# Side-chain edits at a nanobody interface with a Bacillales cytoplasmic protein

The target is a cytoplasmic protein from Bacillales, or possibly one domain of it.

Target sequence: MEQQMDQLYPAIAEHVLDMIPEDEWYEIYLYAEILDGSREVYFYFNTSENEDFIYSHDIPEEYNVSEKIYDDLLLELQEKFNELRKIFIENGQEPWTNLTLILRYPGKIKIHYDYEDVINSSISSTERQMIFEYQFLGLLPQNERNRKFVQDYVNSKNK

Starting nanobody, numbered sequentially rather than by an antibody scheme: QVQLQESGGGLVQAGGSLRLSCAASGSSIEDAFLGWYRQAPGKQRELVAHSTMFGRTNYADSVKGRFTISRDNAKNTVYLQMNSLKPEDTAVYYCNALLFSWYSPPQDYWGQGTQVTVSS

In silico complex, binder last:
Amino acid sequence: MEQQMDQLYPAIAEHVLDMIPEDEWYEIYLYAEILDGSREVYFYFNTSENEDFIYSHDIPEEYNVSEKIYDDLLLELQEKFNELRKIFIENGQEPWTNLTLILRYPGKIKIHYDYEDVINSSISSTERQMIFEYQFLGLLPQNERNRKFVQDYVNSKNK
Amino acid sequence: QVQLQESGGGLVQAGGSLRLSCAASGSSIEDAFLGWYRQAPGKQRELVAHSTMFGRTNYADSVKGRFTISRDNAKNTVYLQMNSLKPEDTAVYYCNALLFSWYSPPQDYWGQGTQVTVSS
């Protein structure tokens, strides 16, 4: 198990870096949710020159990259996370449902696995993404309804 | 047990400055996402300033350019420098830390709050 993960972590990191069309990345915050019937992966990055975070699915528009090229790279990244999940199953470990991966230039990596039942959760995929943006990036939604959701979430944790 | 304690609040004239401190105990803030929040009477708590675990910052539009979040890992303390204060900055200010641990789930911790009052 350890040996398989030691090979896969660098491959995942290198793939994420290959998806970023800049050499000057500084921080990367990635969310992966891998289930039997669905895969969702997105990340946010900034650069040494610009502290504003760029959403990964905006890369084609922001950098004039082909959407097909980006989508193919995203599918390959999703498959690498599916391989990571399969390693857990094949070694008799509880399979995670989602994870957070954080990279800092030049190569510090942190991974946290989460086992929450996201299928039966009252919090939607979109709402989970807004919570991710808030917790890790300090970003609030522009839309007032969504901002209220995040603010209510914060206030519920103050107990 | 992690605890956060704010200090440095008080009464200040408009245009003045204050520096809030938040001392953490029970865990290191080195691998923490840090935030300052405020709550005015009758309003919900709102994010004012945020720092990633690597020191990148983000601010609410209403305070951008006037407030600065910083950390001192040696003192296990996070700061909010507030300059050019306005009456609308009047609120109770709360420190927040989200600890991202390799061995346990991320956990939010909150301080008790410190009052800031800006008079015209």

All structures and binding outcomes described here are computed predictions, not experimental measurements.

## Position 56 and the CDR3 loop

The first step, R56->T in CDR2, gives a variant with far better predicted binding. Arginine forms a salt bridge with target E27 and lies against Y26 and E51, whereas threonine hydrogen-bonds to target E27 and N46 and touches F53. A short polar side chain appears to suit this site better than a long charged one. The variant becomes the template, the best design so far, on which further edits are made.

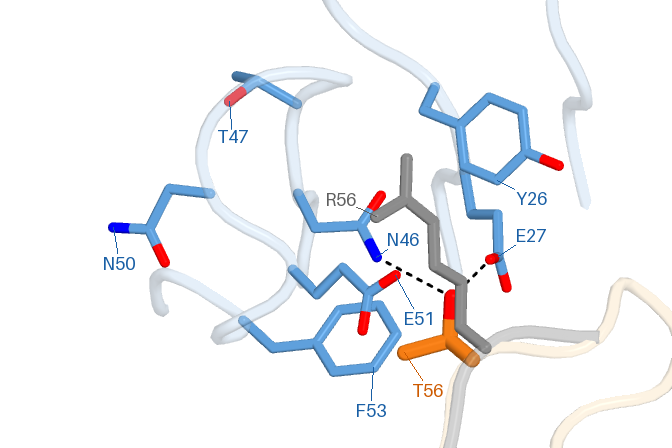
R56->T near target E27, N46 and F53, with the old side chain in gray, the new one in orange and target residues in blue. These views use one predicted model apiece and draw its polar contacts as dashes; only those that persist from model to model count as bonds in the text.

F100->L in CDR3 renders the binder neither more nor less potent in the prediction. Leucine keeps target H112 and F136 but gives up the ring's contacts with T100, I102 and I111, which suggests that these are dispensable. The template is unchanged.

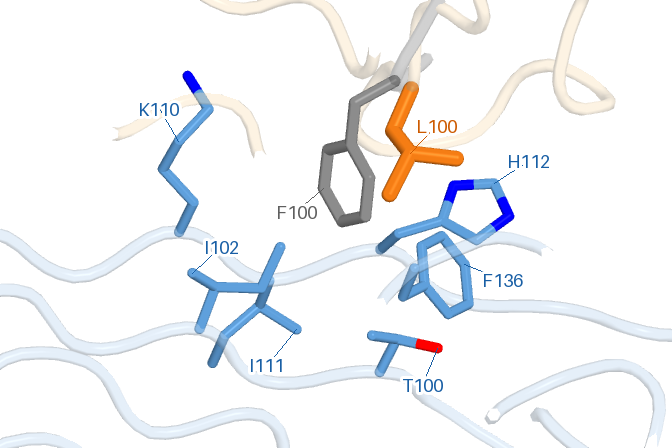
F100->L beside target T100, I102, H112 and F136.

Together, W102->E and S104->G in CDR3 improve predicted binding. Glutamate retains tryptophan's contact with target I111 but not with K110, and glycine preserves serine's backbone hydrogen bond to target H112. These contacts do not explain the gain, although binder M53 and F54 now also reach target I102 and K108, respectively. Neither edit can be credited alone, and both enter the template.

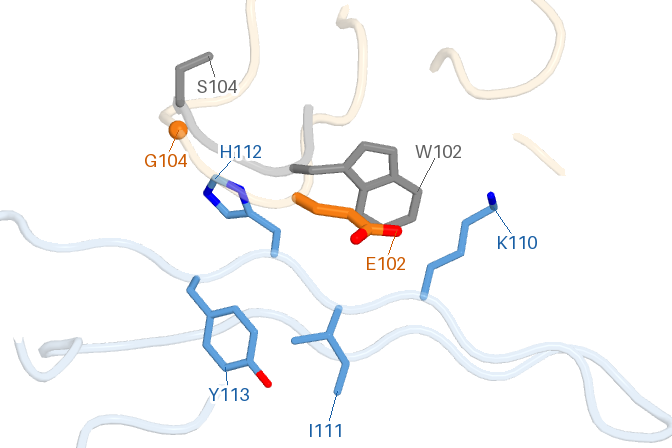
W102->E and S104->G along target K110, I111, H112 and Y113.

## CDR1, CDR2 and their CDR3 neighbours

The variant combining D31->T in CDR1 with F100->G shows far poorer predicted binding, and the model cannot place it reliably on the target. In the template, D31 pairs with target K110, while F100 covers a patch that includes target I102, H112 and F136. Losing the charge, the hydrophobic bulk or both could be responsible. The edits are discarded.

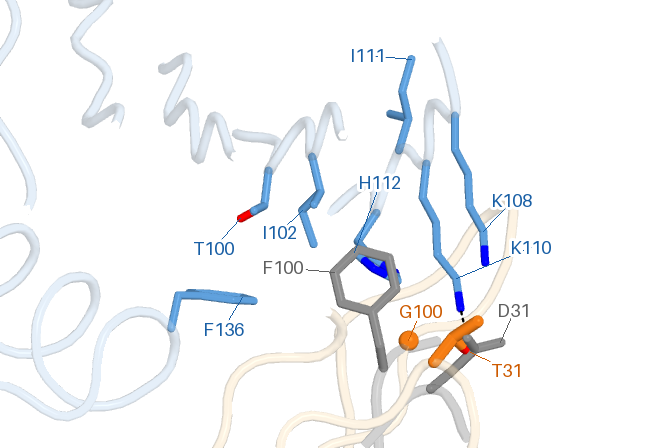
D31->T and F100->G near target I102, K110, H112 and F136.

F33->A in CDR1 renders the binder less potent in the model. The ring rests against target Y29, I102 and F136, whereas alanine only grazes Q135. A methyl group probably leaves this hydrophobic surface uncovered, and the template keeps F33.

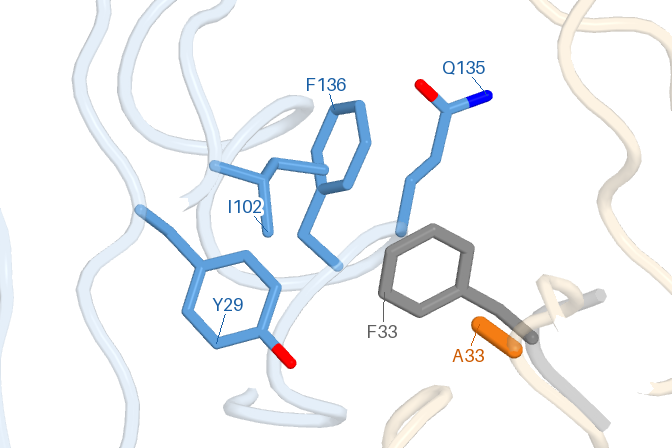
F33->A among target Y29, I102, Q135 and F136.

Pairing N58->M in CDR2 with G104->Q does essentially nothing to predicted binding. Methionine trades asparagine's hydrogen bond to the target L137 backbone, and its contact with G138, for contact with L139. Glutamine keeps the backbone bond to target H112. Each edit may be tolerated, or their effects may cancel; neither is adopted.

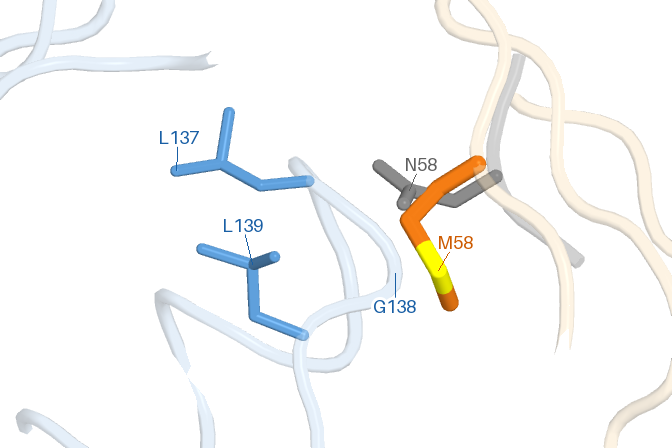
N58->M beside target L137, G138 and L139.

The variant with T56->S and, in CDR3, S101->N shows about the same predicted binding. Serine reproduces threonine's hydrogen bonds to target E27 and N46, consistent with the hydroxyl being the useful feature. Residue 101 bonds to target H112 through its backbone with either side chain. The template stands.

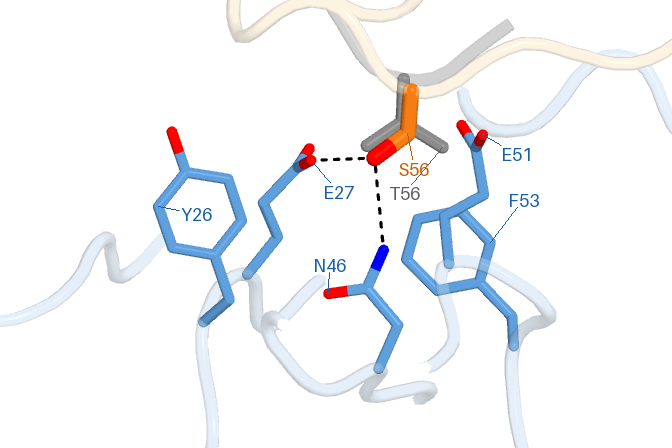
T56->S near target E27, N46, E51 and F53.

F54->R in CDR2 renders the binder far less potent in the prediction. Phenylalanine lies against target E27, I102, R104 and K108. Arginine instead forms a salt bridge with E27 and turns toward target Y29 and F53, while the whole nanobody shifts and its F33 leaves target Y29 and I102. The ring thus seems to anchor the binding orientation, and it is retained.

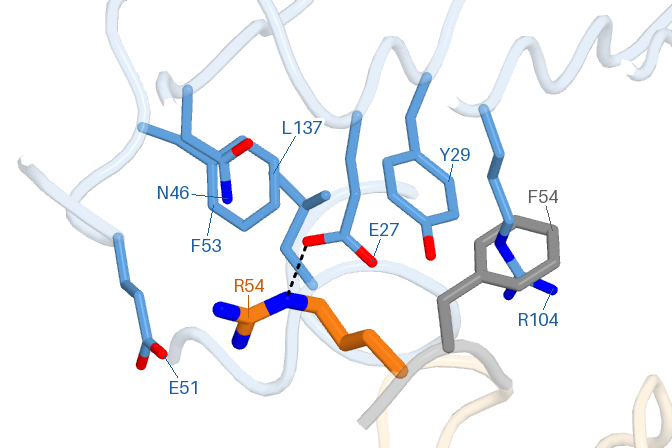
F54->R with target E27, Y29, F53 and R104.

## CDR3 and the target loop around G138

Repeated on the present template, F100->L improves predicted binding. Leucine again keeps only target H112 and F136, but now binder Y103 gains target F88 and Y115, and binder G104 forms a main-chain hydrogen bond with target Y113. The smaller side chain may let the loop settle differently once E102 and G104 are present, which would explain why the same edit was neutral earlier. L100 joins the template.

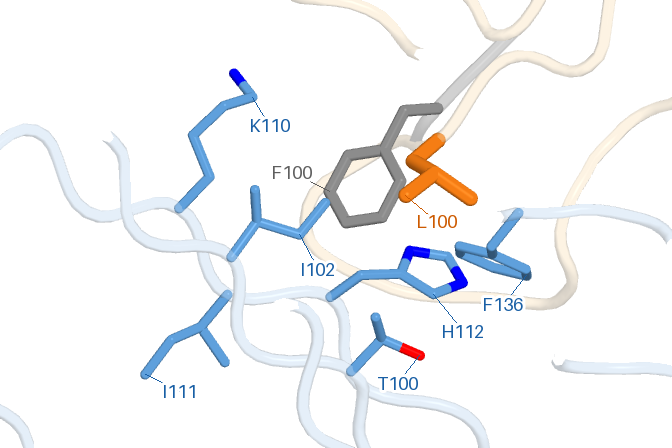
F100->L near target I102, K110, H112 and F136.

The variant with L100->I and P106->K, both in CDR3, shows no appreciable change in predicted binding. Isoleucine holds target H112 but loses F136. Lysine reaches both residues, where proline only brushed target D114, so one edit may compensate for the other. Neither is carried forward.

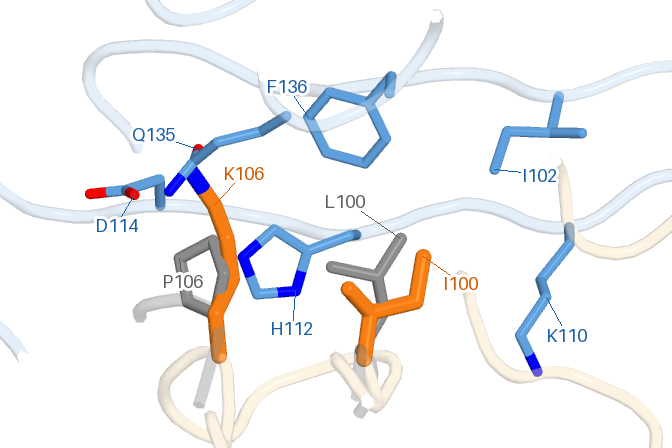
L100->I and P106->K around target H112, D114 and F136.

N58->F with G104->K renders the binder less potent in the model. Phenylalanine touches target L139 in place of the hydrogen bond to L137, and lysine loses glycine's main-chain bond to target Y113, making only marginal contact with H112. Binder H50 also exchanges its bonds to the target Q135 and G138 backbones for one to F136. Either edit could account for the decline, and both are dropped.

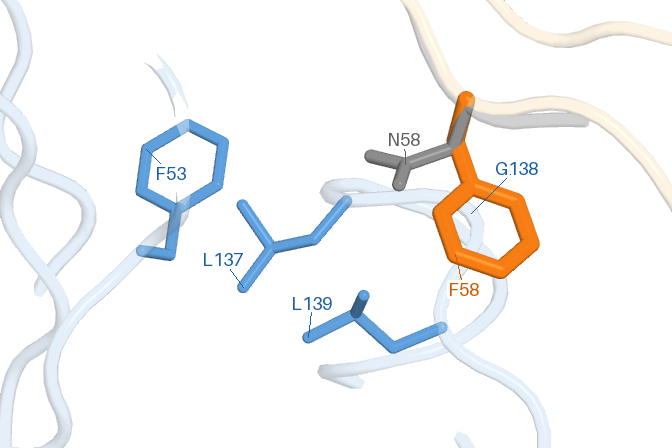
N58->F beside target L137, G138 and L139.

L100->M leaves predicted binding essentially where it was. Methionine keeps target H112 and F136 and extends to T100, so the site appears to accept more than one medium-sized hydrophobic residue. The template retains leucine.

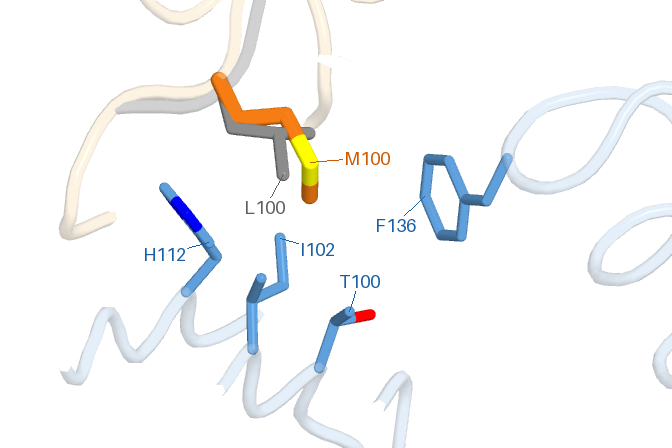
L100->M near target T100, H112 and F136.

## The CDR2 face

The T56->R variant, which restores the starting residue, shows far poorer predicted binding. Arginine forms salt bridges with target E27 and E51 but forfeits the N46 hydrogen bond and the F53 contact. Nearby, binder H50 and N58 lose their bonds to the target G138 and L137 backbones, respectively. As in the first step, fit seems to outweigh charge pairing, and T56 stays.

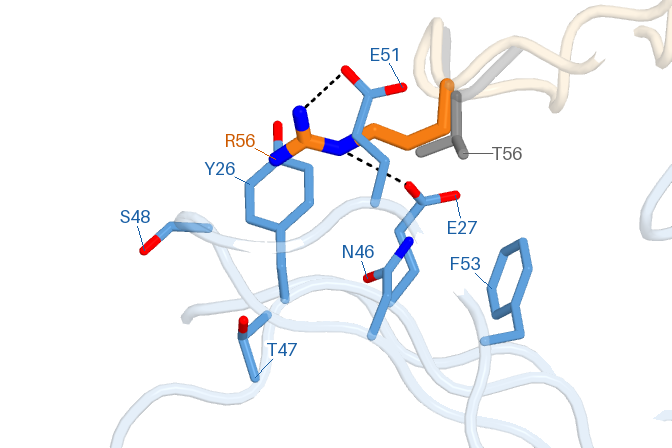
T56->R among target Y26, E27, N46, E51 and F53.

F54->Y renders the binder neither more nor less potent in the prediction. Tyrosine preserves the contacts with target E27, I102 and R104, though not K108. The ring appears to be what matters, with no evident benefit from the hydroxyl, and the template is unchanged.

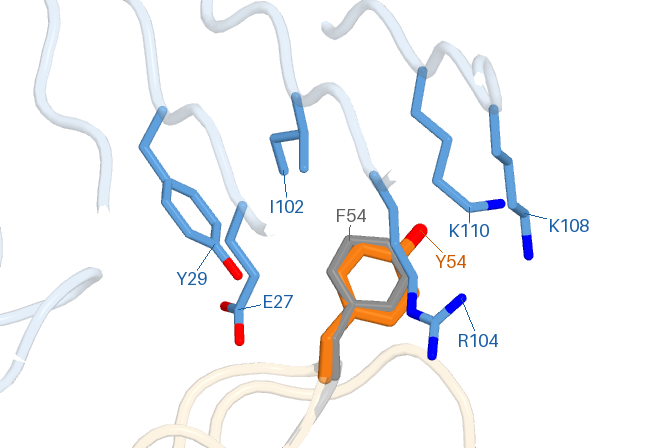
F54->Y beside target E27, I102, R104 and K108.

N58->Y reduces predicted binding. Tyrosine still touches target G138 but loses the hydrogen bond to the L137 backbone, and binder H50 loses its bond to G138. Since methionine also gave up the L137 bond without a net penalty, albeit alongside another edit, a rigid ring may be disturbing this loop in a way that a flexible chain does not. N58 is kept.

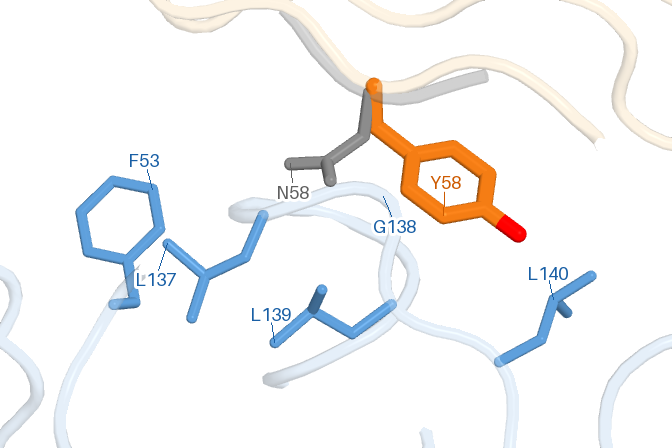
N58->Y near target L137, G138, L139 and L140.

## The interface as a whole

The best design carries R56->T, F100->L, W102->E and S104->G. It is predicted to bind far better than the starting nanobody, and its interface is modelled with confidence.

Final sequence: QVQLQESGGGLVQAGGSLRLSCAASGSSIEDAFLGWYRQAPGKQRELVAHSTMFGTTNYADSVKGRFTISRDNAKNTVYLQMNSLKPEDTAVYYCNALLLSEYGPPQDYWGQGTQVTVSS

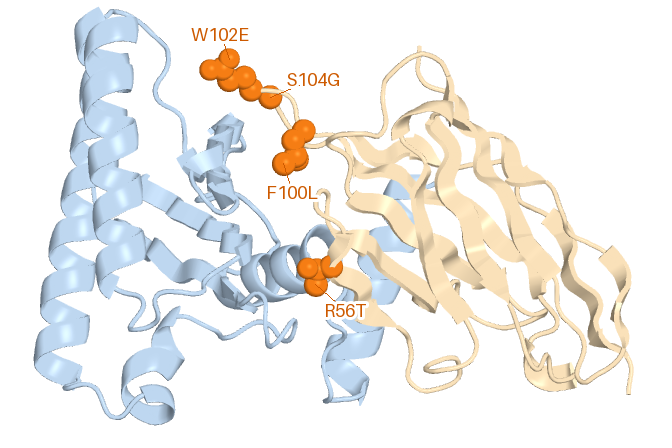
The final complex, with the target in pale blue, the binder in pale orange and side chains that differ from the start as orange spheres.

The predictions favor a small hydroxyl-bearing residue at binder position 56, facing target E27 and N46, and aromatic rings at 33 and 54, on either side of target I102. Position 100 suits a medium-sized hydrophobic residue, leucine or methionine, against target H112 and F136. The rest of CDR3 does well with E102 and G104, supported only as a pair, which bond through the main chain to target Y113 while binder Y103 meets target F88 and Y115. Asparagine suits position 58, beside the target L137 backbone. Binder H50 and framework residues such as Y37, L47 and W110 also make contacts, but were never varied.

The predictions argue against arginine at 54 or 56, despite the salt bridges it offers, against alanine at 33, against tyrosine and possibly other rings at 58, and against removing the D31 charge and the side chain at 100 together.